The target was a bacterial Gfa-like protein: MKAVQGSCLCGDVAFEITGPALRAVHCHCVRCRKARGSATAANLVVGIDGLRFTRGTELLTSYKVPDAKYFTHTFCKACGSSMPRVDEARGIVVIPMGSLDDDPGVRPMGHIFVDSKAPWHEIHDDLPRFGGPPT

The starting design was a 93-residue minibinder: QGISKEDFEYFLKGGEEEVLKEILKLKEEDEELAEEALFQLYEFAYQYGGDDEKIRKAFIEFLEAVKKGASEEEMQAKLRKFQEAVLEAIKKQ

The two are predicted to dock like this:
Amino acid sequence: MKAVQGSCLCGDVAFEITGPALRAVHCHCVRCRKARGSATAANLVVGIDGLRFTRGTELLTSYKVPDAKYFTHTFCKACGSSMPRVDEARGIVVIPMGSLDDDPGVRPMGHIFVDSKAPWHEIHDDLPRFGGPPT
Amino acid sequence: QGISKEDFEYFLKGGEEEVLKEILKLKEEDEELAEEALFQLYEFAYQYGGDDEKIRKAFIEFLEAVKKGASEEEMQAKLRKFQEAVLEAIKKQ
């Protein structure tokens, strides 16, 4: 299978997925909604060795949410696009699916943090829904 | 607490009755713990069997049975259907 590639809006940051998907989900948590400016965050999660940045790592910057143990907003400082964030404590990489240039061959398996769903958003699929965790 | 990789492998080998007992014990203790375990069960099924429609449909039926408080007999039947879907998907790989 060819490696799935992704990039930021300006193209200066690039990456490829090198490992298997651990999960793919629609996250409705408030932090994801604010970080992405969207009703949900479609996240693909791989193990820490399952992603490699191929260009533009010097443009990556992060904002660590002060009272969150493991939420960091990672983005391209030139264009603002959300980029994969490495969570070493949990051994994973969280990938914004909207940054993918290729079809990853998997789909979101369900909705998490639905208790935090934006009141103006309506879920129209029949995927399983979970009120809170896991991350 | 929750479903470990070892618990899932036991589930696949015929441990579905014990896995249901653990989920129901967690549900009685704290609904959020049960929901976490249910997600972990589904996540392992995704990792082992892939993005598979039969797995997803069977899991939804099991999840609904747990949430509505169906009889243990009904929940067990739905869980076995889910187990069978996972095993079938693994064989197709």
């Amino acid at each position: 299978m060819k490696a799935v590639q992704g990039s930021c809006l300006c193209g200066d940051v690039a990456f490829e997925i090198t490992g298997p998907a651990l999960r793919a989900v629609h996250c409705h948590c408030v932090r994801c909604r604010k970080a992405r400016g969207s009703a949900t965050a479609a996240n693909l999660v791989v193990g820490i060795d399952g992603l490699r940045f191929t260009r533009g790592t010097e443009l990556l910057t992060s904002y660590k949410v002060p009272d969150a143990k493991y939420f960091t907003h990672t983005f391209c400082k030139a264009c603002g696009s959300s980029m994969p964030r490495v969570d070493e404590a949990r051994g994973i990489v969280v990938i914004p699916m909207g940054s993918l240039d290729d079809d990853p061959g998997v789909r979101p398996m369900g909705h998490i943090f639905v208790d935090s769903k934006a009141p103006w958003h309506e879920i129209h699929d029949d995927l399983p829904r979970f009120g809170g965790p896991p991350t | 607490q929750g479903i470990s990789k070892e618990d899932f492998e036991y589930f696949l080998k015929g441990g579905e009755e014990e896995v249901l007992k653990e989920i129901l014990k967690l549900k009685e203790e704290d609904e959020e713990l049960a929901e976490e375990a249910l997600f972990q069960l589904y996540e392992f099924a995704y990792q082992y069997g892939g993005d598979d429609e039969k797995i997803r449909k069977a899991f939804i039926e099991f999840l609904e049975a747990v949430k509505k408080g169906a009889s243990e007999e009904e929940m067990q039947a739905k869980l076995r259907k889910f187990q069978e879907a996972v095993l079938e998907a693994i064989k197709k790989q």

The site combined a target strand, Leu22 to Val25, with loops bearing Met109, Ile112, Pro128 and Phe130. It offered mostly nonpolar side chains, exposed backbone and the positive charge of Arg23. The binder met it with helix 3 (including Glu35, Phe39, Tyr42, Glu43, Tyr46 and Gln47) and helix 4 (including Phe59, Ile60, Leu63 and Lys67). All structures and binding effects described here were computed, not measured.

## Mutant 1: F39M+E43R

Binder Phe39 lay against target Arg23, Val25, Ile112, Phe130 and Pro134, while Glu43 formed a salt bridge with Arg23. The mutant scored far below the starting design. Met39 kept only Ile112 and Phe130, and Arg43 put a positive charge beside Arg23. Lost packing and repulsion probably both contributed.

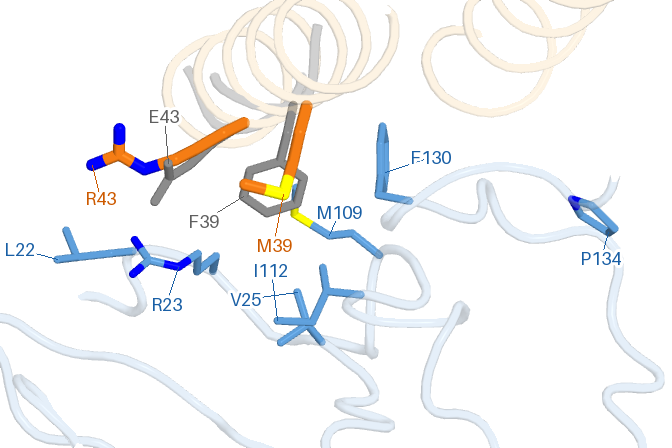
F39M+E43R, with old side chains gray, new ones orange and target residues, including Arg23, Ile112 and Phe130, blue. Here and below, any dashes link polar atoms that lie close in one sampled model; the text follows the consensus of the predictions, so the two can differ.

## Mutant 2: E43K+F59A

Binder Glu43 paired with target Arg23, and Phe59 rested on target Pro128 and Phe130. The calculation disfavored replacing them. Lys43 sat near the like-charged Arg23 and Ala59 made no lasting contact, so either edit could have been responsible.

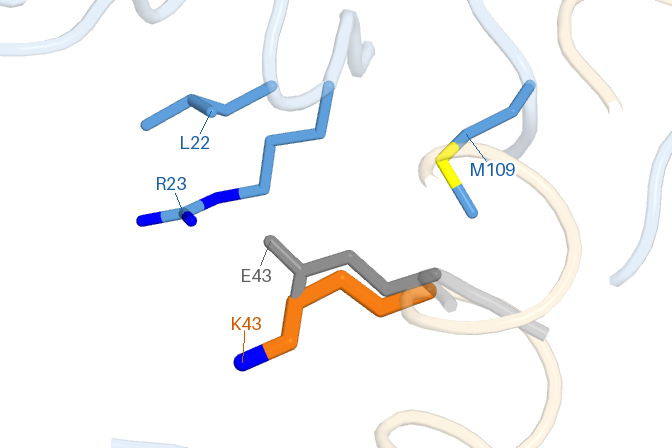
E43K beside target Leu22, Arg23 and Met109.

## Mutant 3: F39A+Q47H

Binder Phe39 bridged the target's strand and loops, while Gln47 hydrogen-bonded to the backbone of target Leu22. These edits were predicted to impair binding severely. The binder could not be placed reliably, perhaps in part because alanine cannot fill the space of a phenyl ring.

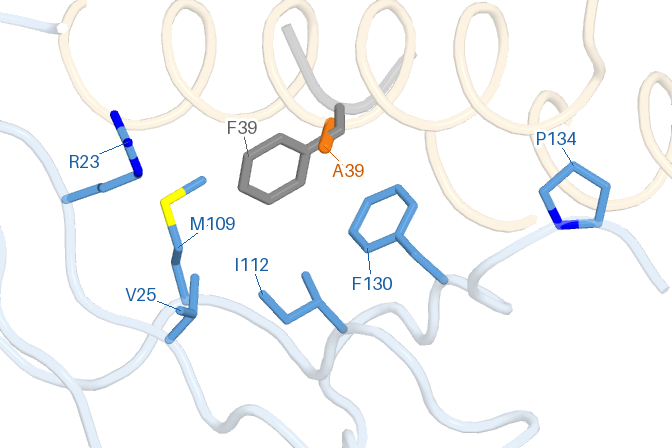
F39A among target Arg23, Val25, Ile112 and Phe130.

## Mutant 4: F59Y+L63A

Binder Phe59 and Leu63 both touched target Pro128, with Phe59 also reaching Phe130. This pair scored below the running best. Tyr59 kept both partners, Ala63 lost contact, and the binder's Glu35 and Phe39 shed some packing. A shift in the seating of helix 3 may explain the result.

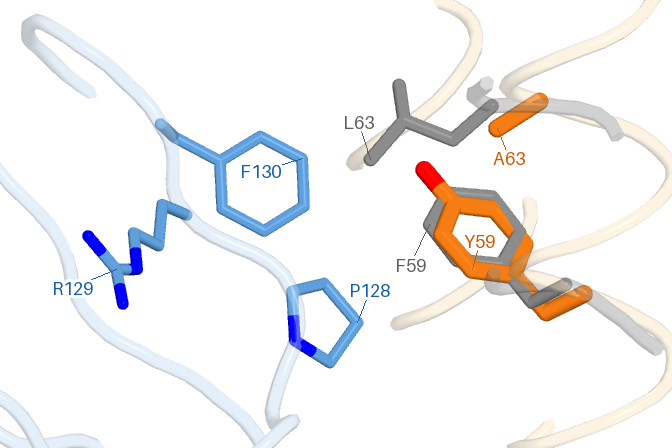
F59Y+L63A beside target Pro128, Arg129 and Phe130.

## Mutant 5: E35D+F39Y

Binder Glu35 lay along target Phe130 and hydrogen-bonded to the Gly131 backbone, one helical turn from Phe39 and its broad patch. The edits were predicted to be deleterious. Asp35 only grazed Phe130, and Tyr39 lost target Arg23 and Val25. Aspartate was probably too short for the hydrogen bond, and the added hydroxyl may have fitted poorly.

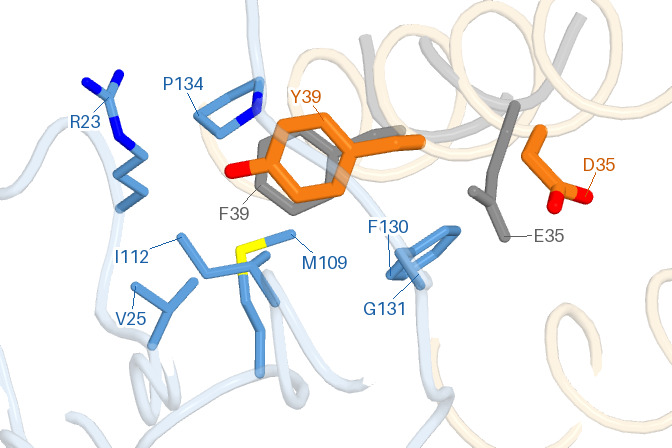
E35D+F39Y with target Arg23, Val25, Phe130 and Gly131.

## Mutant 6: E43V+F59A

The binder's Glu43, paired with target Arg23, and Phe59, on target Pro128 and Phe130, were replaced again. The mutant was disfavored by the calculation. Val43 touched target Met109 instead of Arg23, and Ala59 had no steady partner. With no like charge introduced, the missing contacts seemed sufficient to do harm.

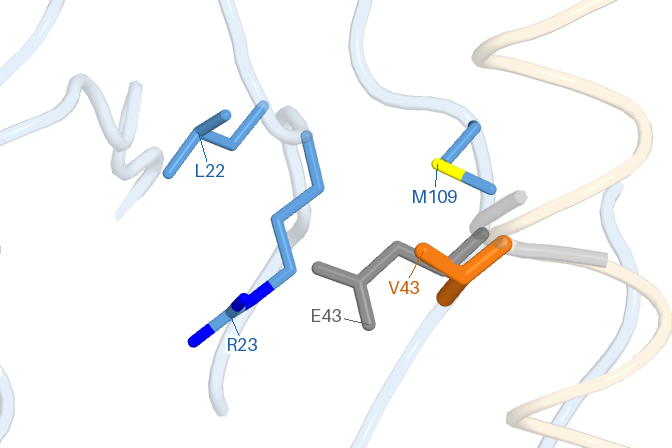
E43V near target Leu22, Arg23 and Met109.

## Mutant 7: Y46W+L63N

Binder Tyr46 sat among target Ala21, Leu22, Arg23, Val106 and Met109, and Leu63 touched target Pro128. The pair was predicted to improve binding, and both edits entered the running best.

Trp46 kept all the tyrosine's partners and added target Ala24. Asn63 left the interface, while binder Arg56 reached Pro128. Binder Asp51 and Lys67 lost their hydrogen bonds to the target backbone. The larger indole plausibly filled its site better, although its effect was not isolated.

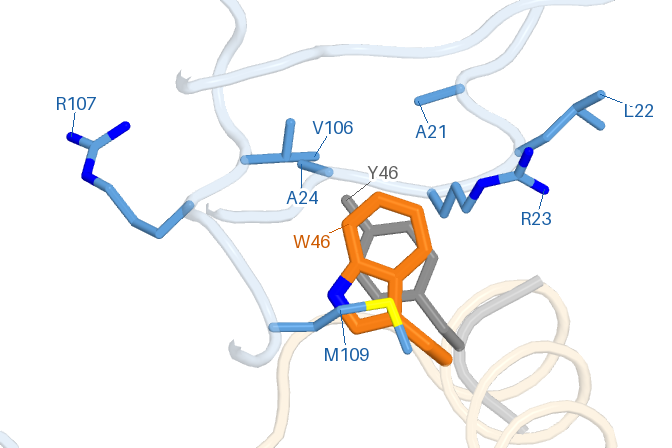
Y46W among target Ala21 to Ala24, Val106 and Met109.

## Mutant 8: Y42R+I60F

Binder Tyr42 hydrogen-bonded to the backbone of target Met109 and packed against Met109, Pro128 and Phe130; Ile60 also met Pro128. The mutant scored far below the new running best. No dependable bound structure emerged. Arginine may have suited the nonpolar surroundings poorly, or Phe60 may have crowded them.

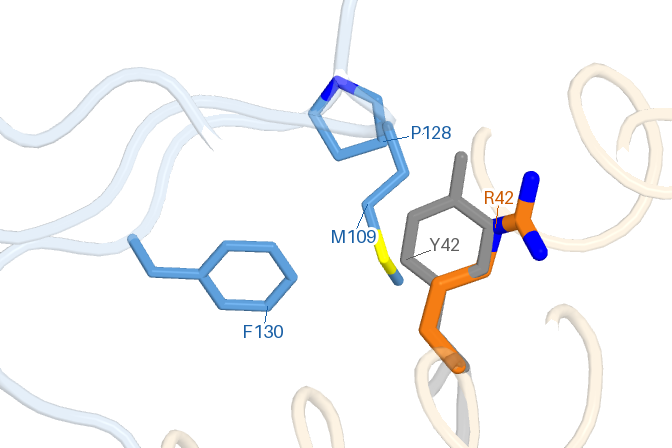
Y42R laid onto the earlier design's pose, with target Met109, Pro128 and Phe130.

## Mutant 9: E36M+W46I

Binder Glu36 touched target Thr135, and Trp46 covered target Ala21 to Ala24, Val106 and Met109. The calculation strongly disfavored the edits. Met36 still met Thr135, but Ile46 made no lasting contact, and binder Tyr42 and Gln47 lost their hydrogen bonds to the target backbone. The large ring had probably helped seat its neighbors.

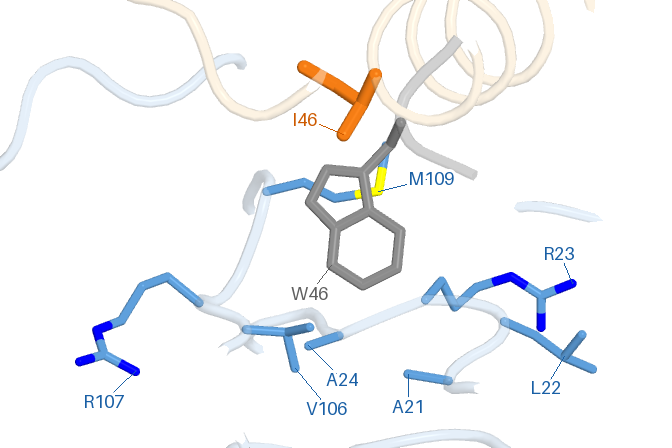
W46I with target Ala21 to Ala24, Val106 and Met109.

## Mutant 10: E35N+F39M

Binder Glu35 bonded to the backbone of target Gly131, and Phe39 spanned the patch around target Ile112 and Phe130. Binding was predicted to be impaired. Asn35 merely brushed Phe130, and Met39 again kept only Ile112 and Phe130. Reach at position 35 and ring shape at 39 may both have mattered.

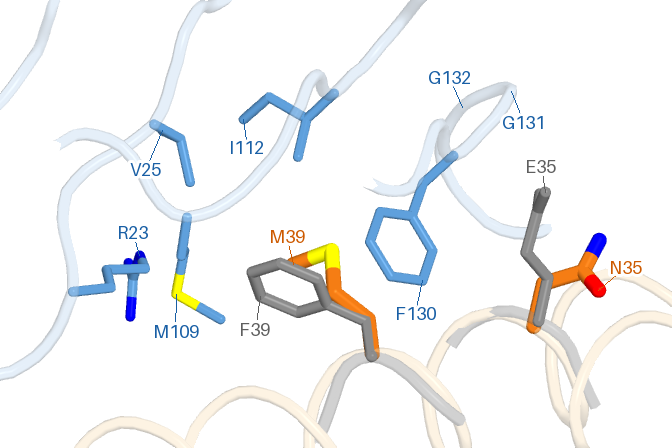
E35N+F39M with target Ile112, Phe130, Gly131 and Gly132.

## Mutant 11: F59G+I60D

Binder Phe59 and Ile60 both lay against target Pro128, and the ring also met Phe130. The changes were predicted to be highly deleterious. Gly59 lost these contacts, while Asp60 stayed on Pro128. Glycine may also have loosened helix 4, and a carboxylate was probably a poor partner for proline's nonpolar ring.

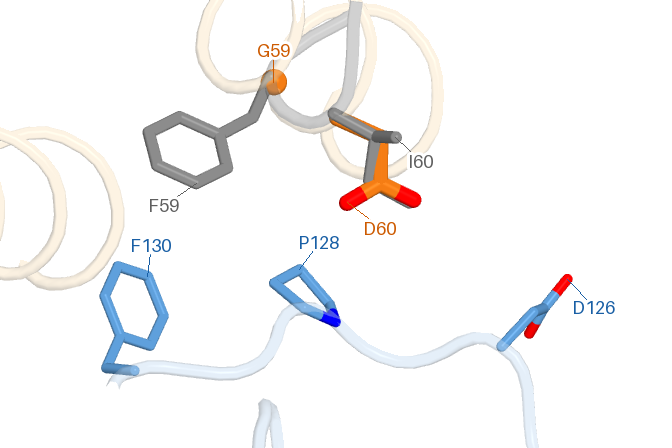
F59G+I60D near target Asp126, Pro128 and Phe130.

## Mutant 12: F39I+Y42V

Binder Phe39 and Tyr42 shared target Phe130 and reached Ile112 and Met109, respectively. Their replacement scored far below the running best. The model gave no trustworthy placement, suggesting that smaller, branched side chains could not stand in for this pair of rings despite being hydrophobic.

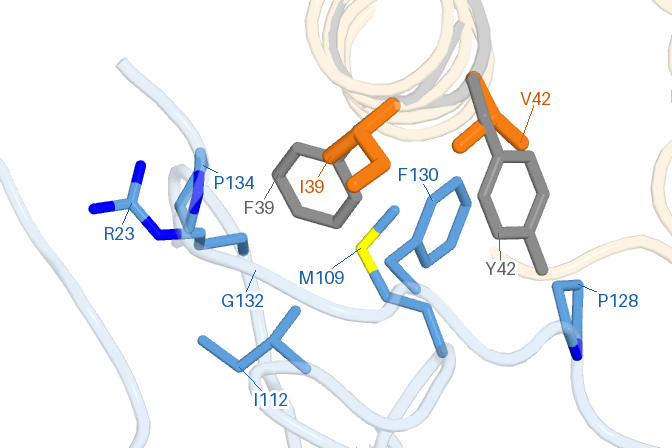
F39I+Y42V laid onto the earlier design's pose, with target Met109, Ile112 and Phe130.

## Mutant 13: E35L+F59R

Binder Glu35 and Phe59 each touched target Phe130, with Glu35 also bonding to Gly131 and Phe59 meeting Pro128. This mutant was heavily disfavored by the calculation. Its contacts were too uncertain to read. Leucine's inability to form a side-chain hydrogen bond and a new charge on a nonpolar patch were both possible causes.

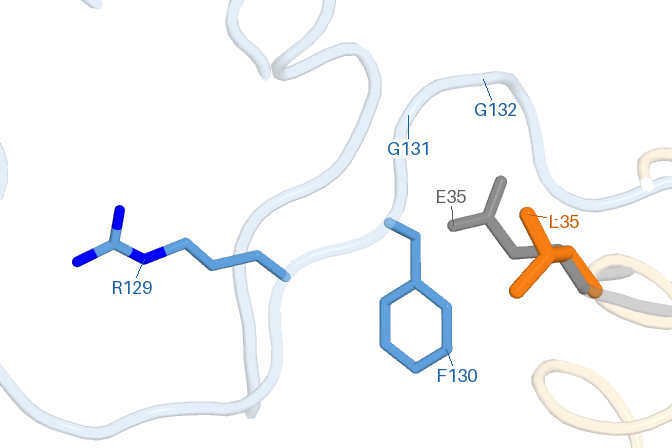
E35L laid onto the earlier design's pose, with target Arg129 to Gly132.

## Mutant 14: F39V+Q47W

Binder Phe39 reached from target Val25 to Pro134, and Gln47 bonded to the backbone of target Leu22. The edits were predicted to impair binding greatly. Again no reliable complex emerged. Valine may have underfilled the Phe39 site, and tryptophan may have been too bulky beside Leu22.

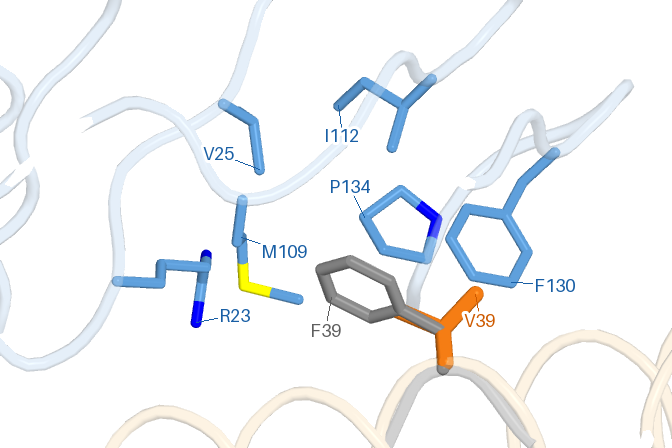
F39V among target Val25, Ile112, Phe130 and Pro134.

## Mutant 15: L38F+K67Y

Binder Leu38 and Lys67 only skimmed target Phe130 and Arg129, respectively. The mutant scored below the running best. Phe38 remained marginal, Tyr67 met target Pro134, and binder Glu35 gained a hydrogen bond to the backbone of target Gly132. These contacts did not explain the decline.

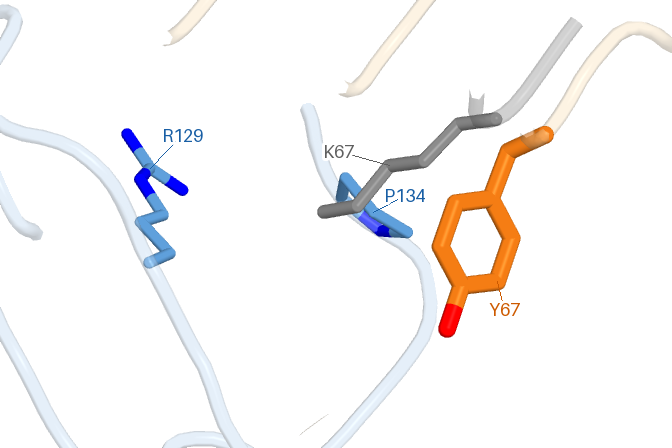
K67Y with target Arg129 and Pro134.

## Mutant 16: Q40E+Q47L

Binder Gln40 lightly touched target Thr135, while Gln47 lay against target Leu22 and bonded to its backbone. The calculation disfavored this pair. Glu40 had no steady partner, and Leu47 kept the packing without the hydrogen bond. That loss was a plausible cause, although binder Phe39 also parted from target Arg23.

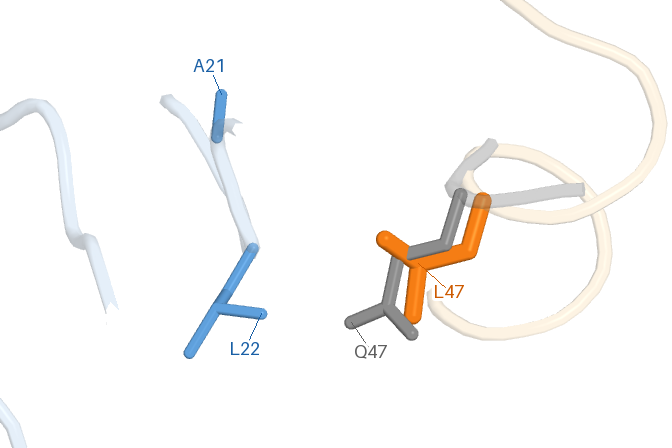
Q47L beside target Ala21 and Leu22.

## Mutant 17: D30S+E43Q

Binder Asp30 lay in a loop with no regular target contact, and Glu43 held the salt bridge to target Arg23. The mutant scored above the running best and replaced it.

Ser30 remained off the interface, while Gln43 packed against Arg23 and hydrogen-bonded to it. Binder Glu35 gained a bond to the backbone of target Gly132, and Phe39 reached target Met109. A neutral polar partner thus appeared sufficient for Arg23, though an indirect contribution from Ser30 could not be excluded.

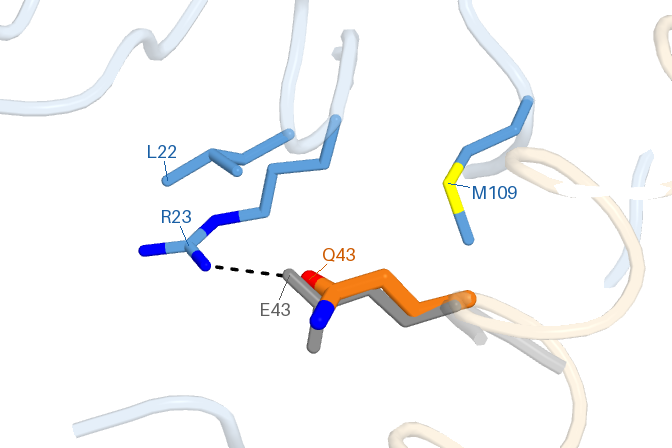
E43Q beside target Leu22, Arg23 and Met109.

## The final design and the target's preferences

The overall best was mutant 17, which carried D30S+E43Q+Y46W+L63N and scored far above the start: QGISKEDFEYFLKGGEEEVLKEILKLKEESEELAEEALFQLYQFAWQYGGDDEKIRKAFIEFNEAVKKGASEEEMQAKLRKFQEAVLEAIKKQ

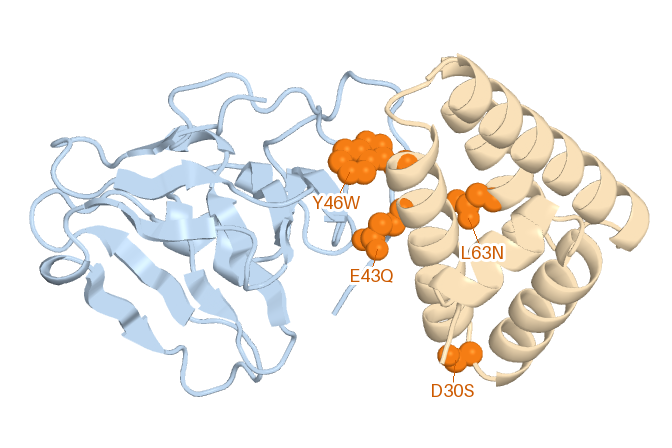
The final complex, with the target pale blue, the binder pale orange and side chains that differ from the start as orange spheres.

The predictions favored an aromatic core on the binder. Phe39 bridged the target's strand and loops, Tyr42 held the Met109 backbone, and Trp46 covered Ala21 to Ala24. From helix 4, Phe59 and Ile60 supplied nonpolar packing against target Pro128.

Around this core, they favored polar side chains long enough to reach their target partners: Glu35 for the Gly131 and Gly132 backbone, Gln43 for Arg23, and Gln47 for the Leu22 backbone. Binder Arg56 also formed a salt bridge with target Asp126, whereas a contact from position 63 appeared dispensable.

The predictions disfavored mutants that removed the core rings, put even tyrosine at 39, shortened 35, or replaced the amide at 47. The same held for a positive charge or valine at 43, and for charges at 42, 59 or 60. Because every mutant paired two edits, these preferences for single positions remained inferences.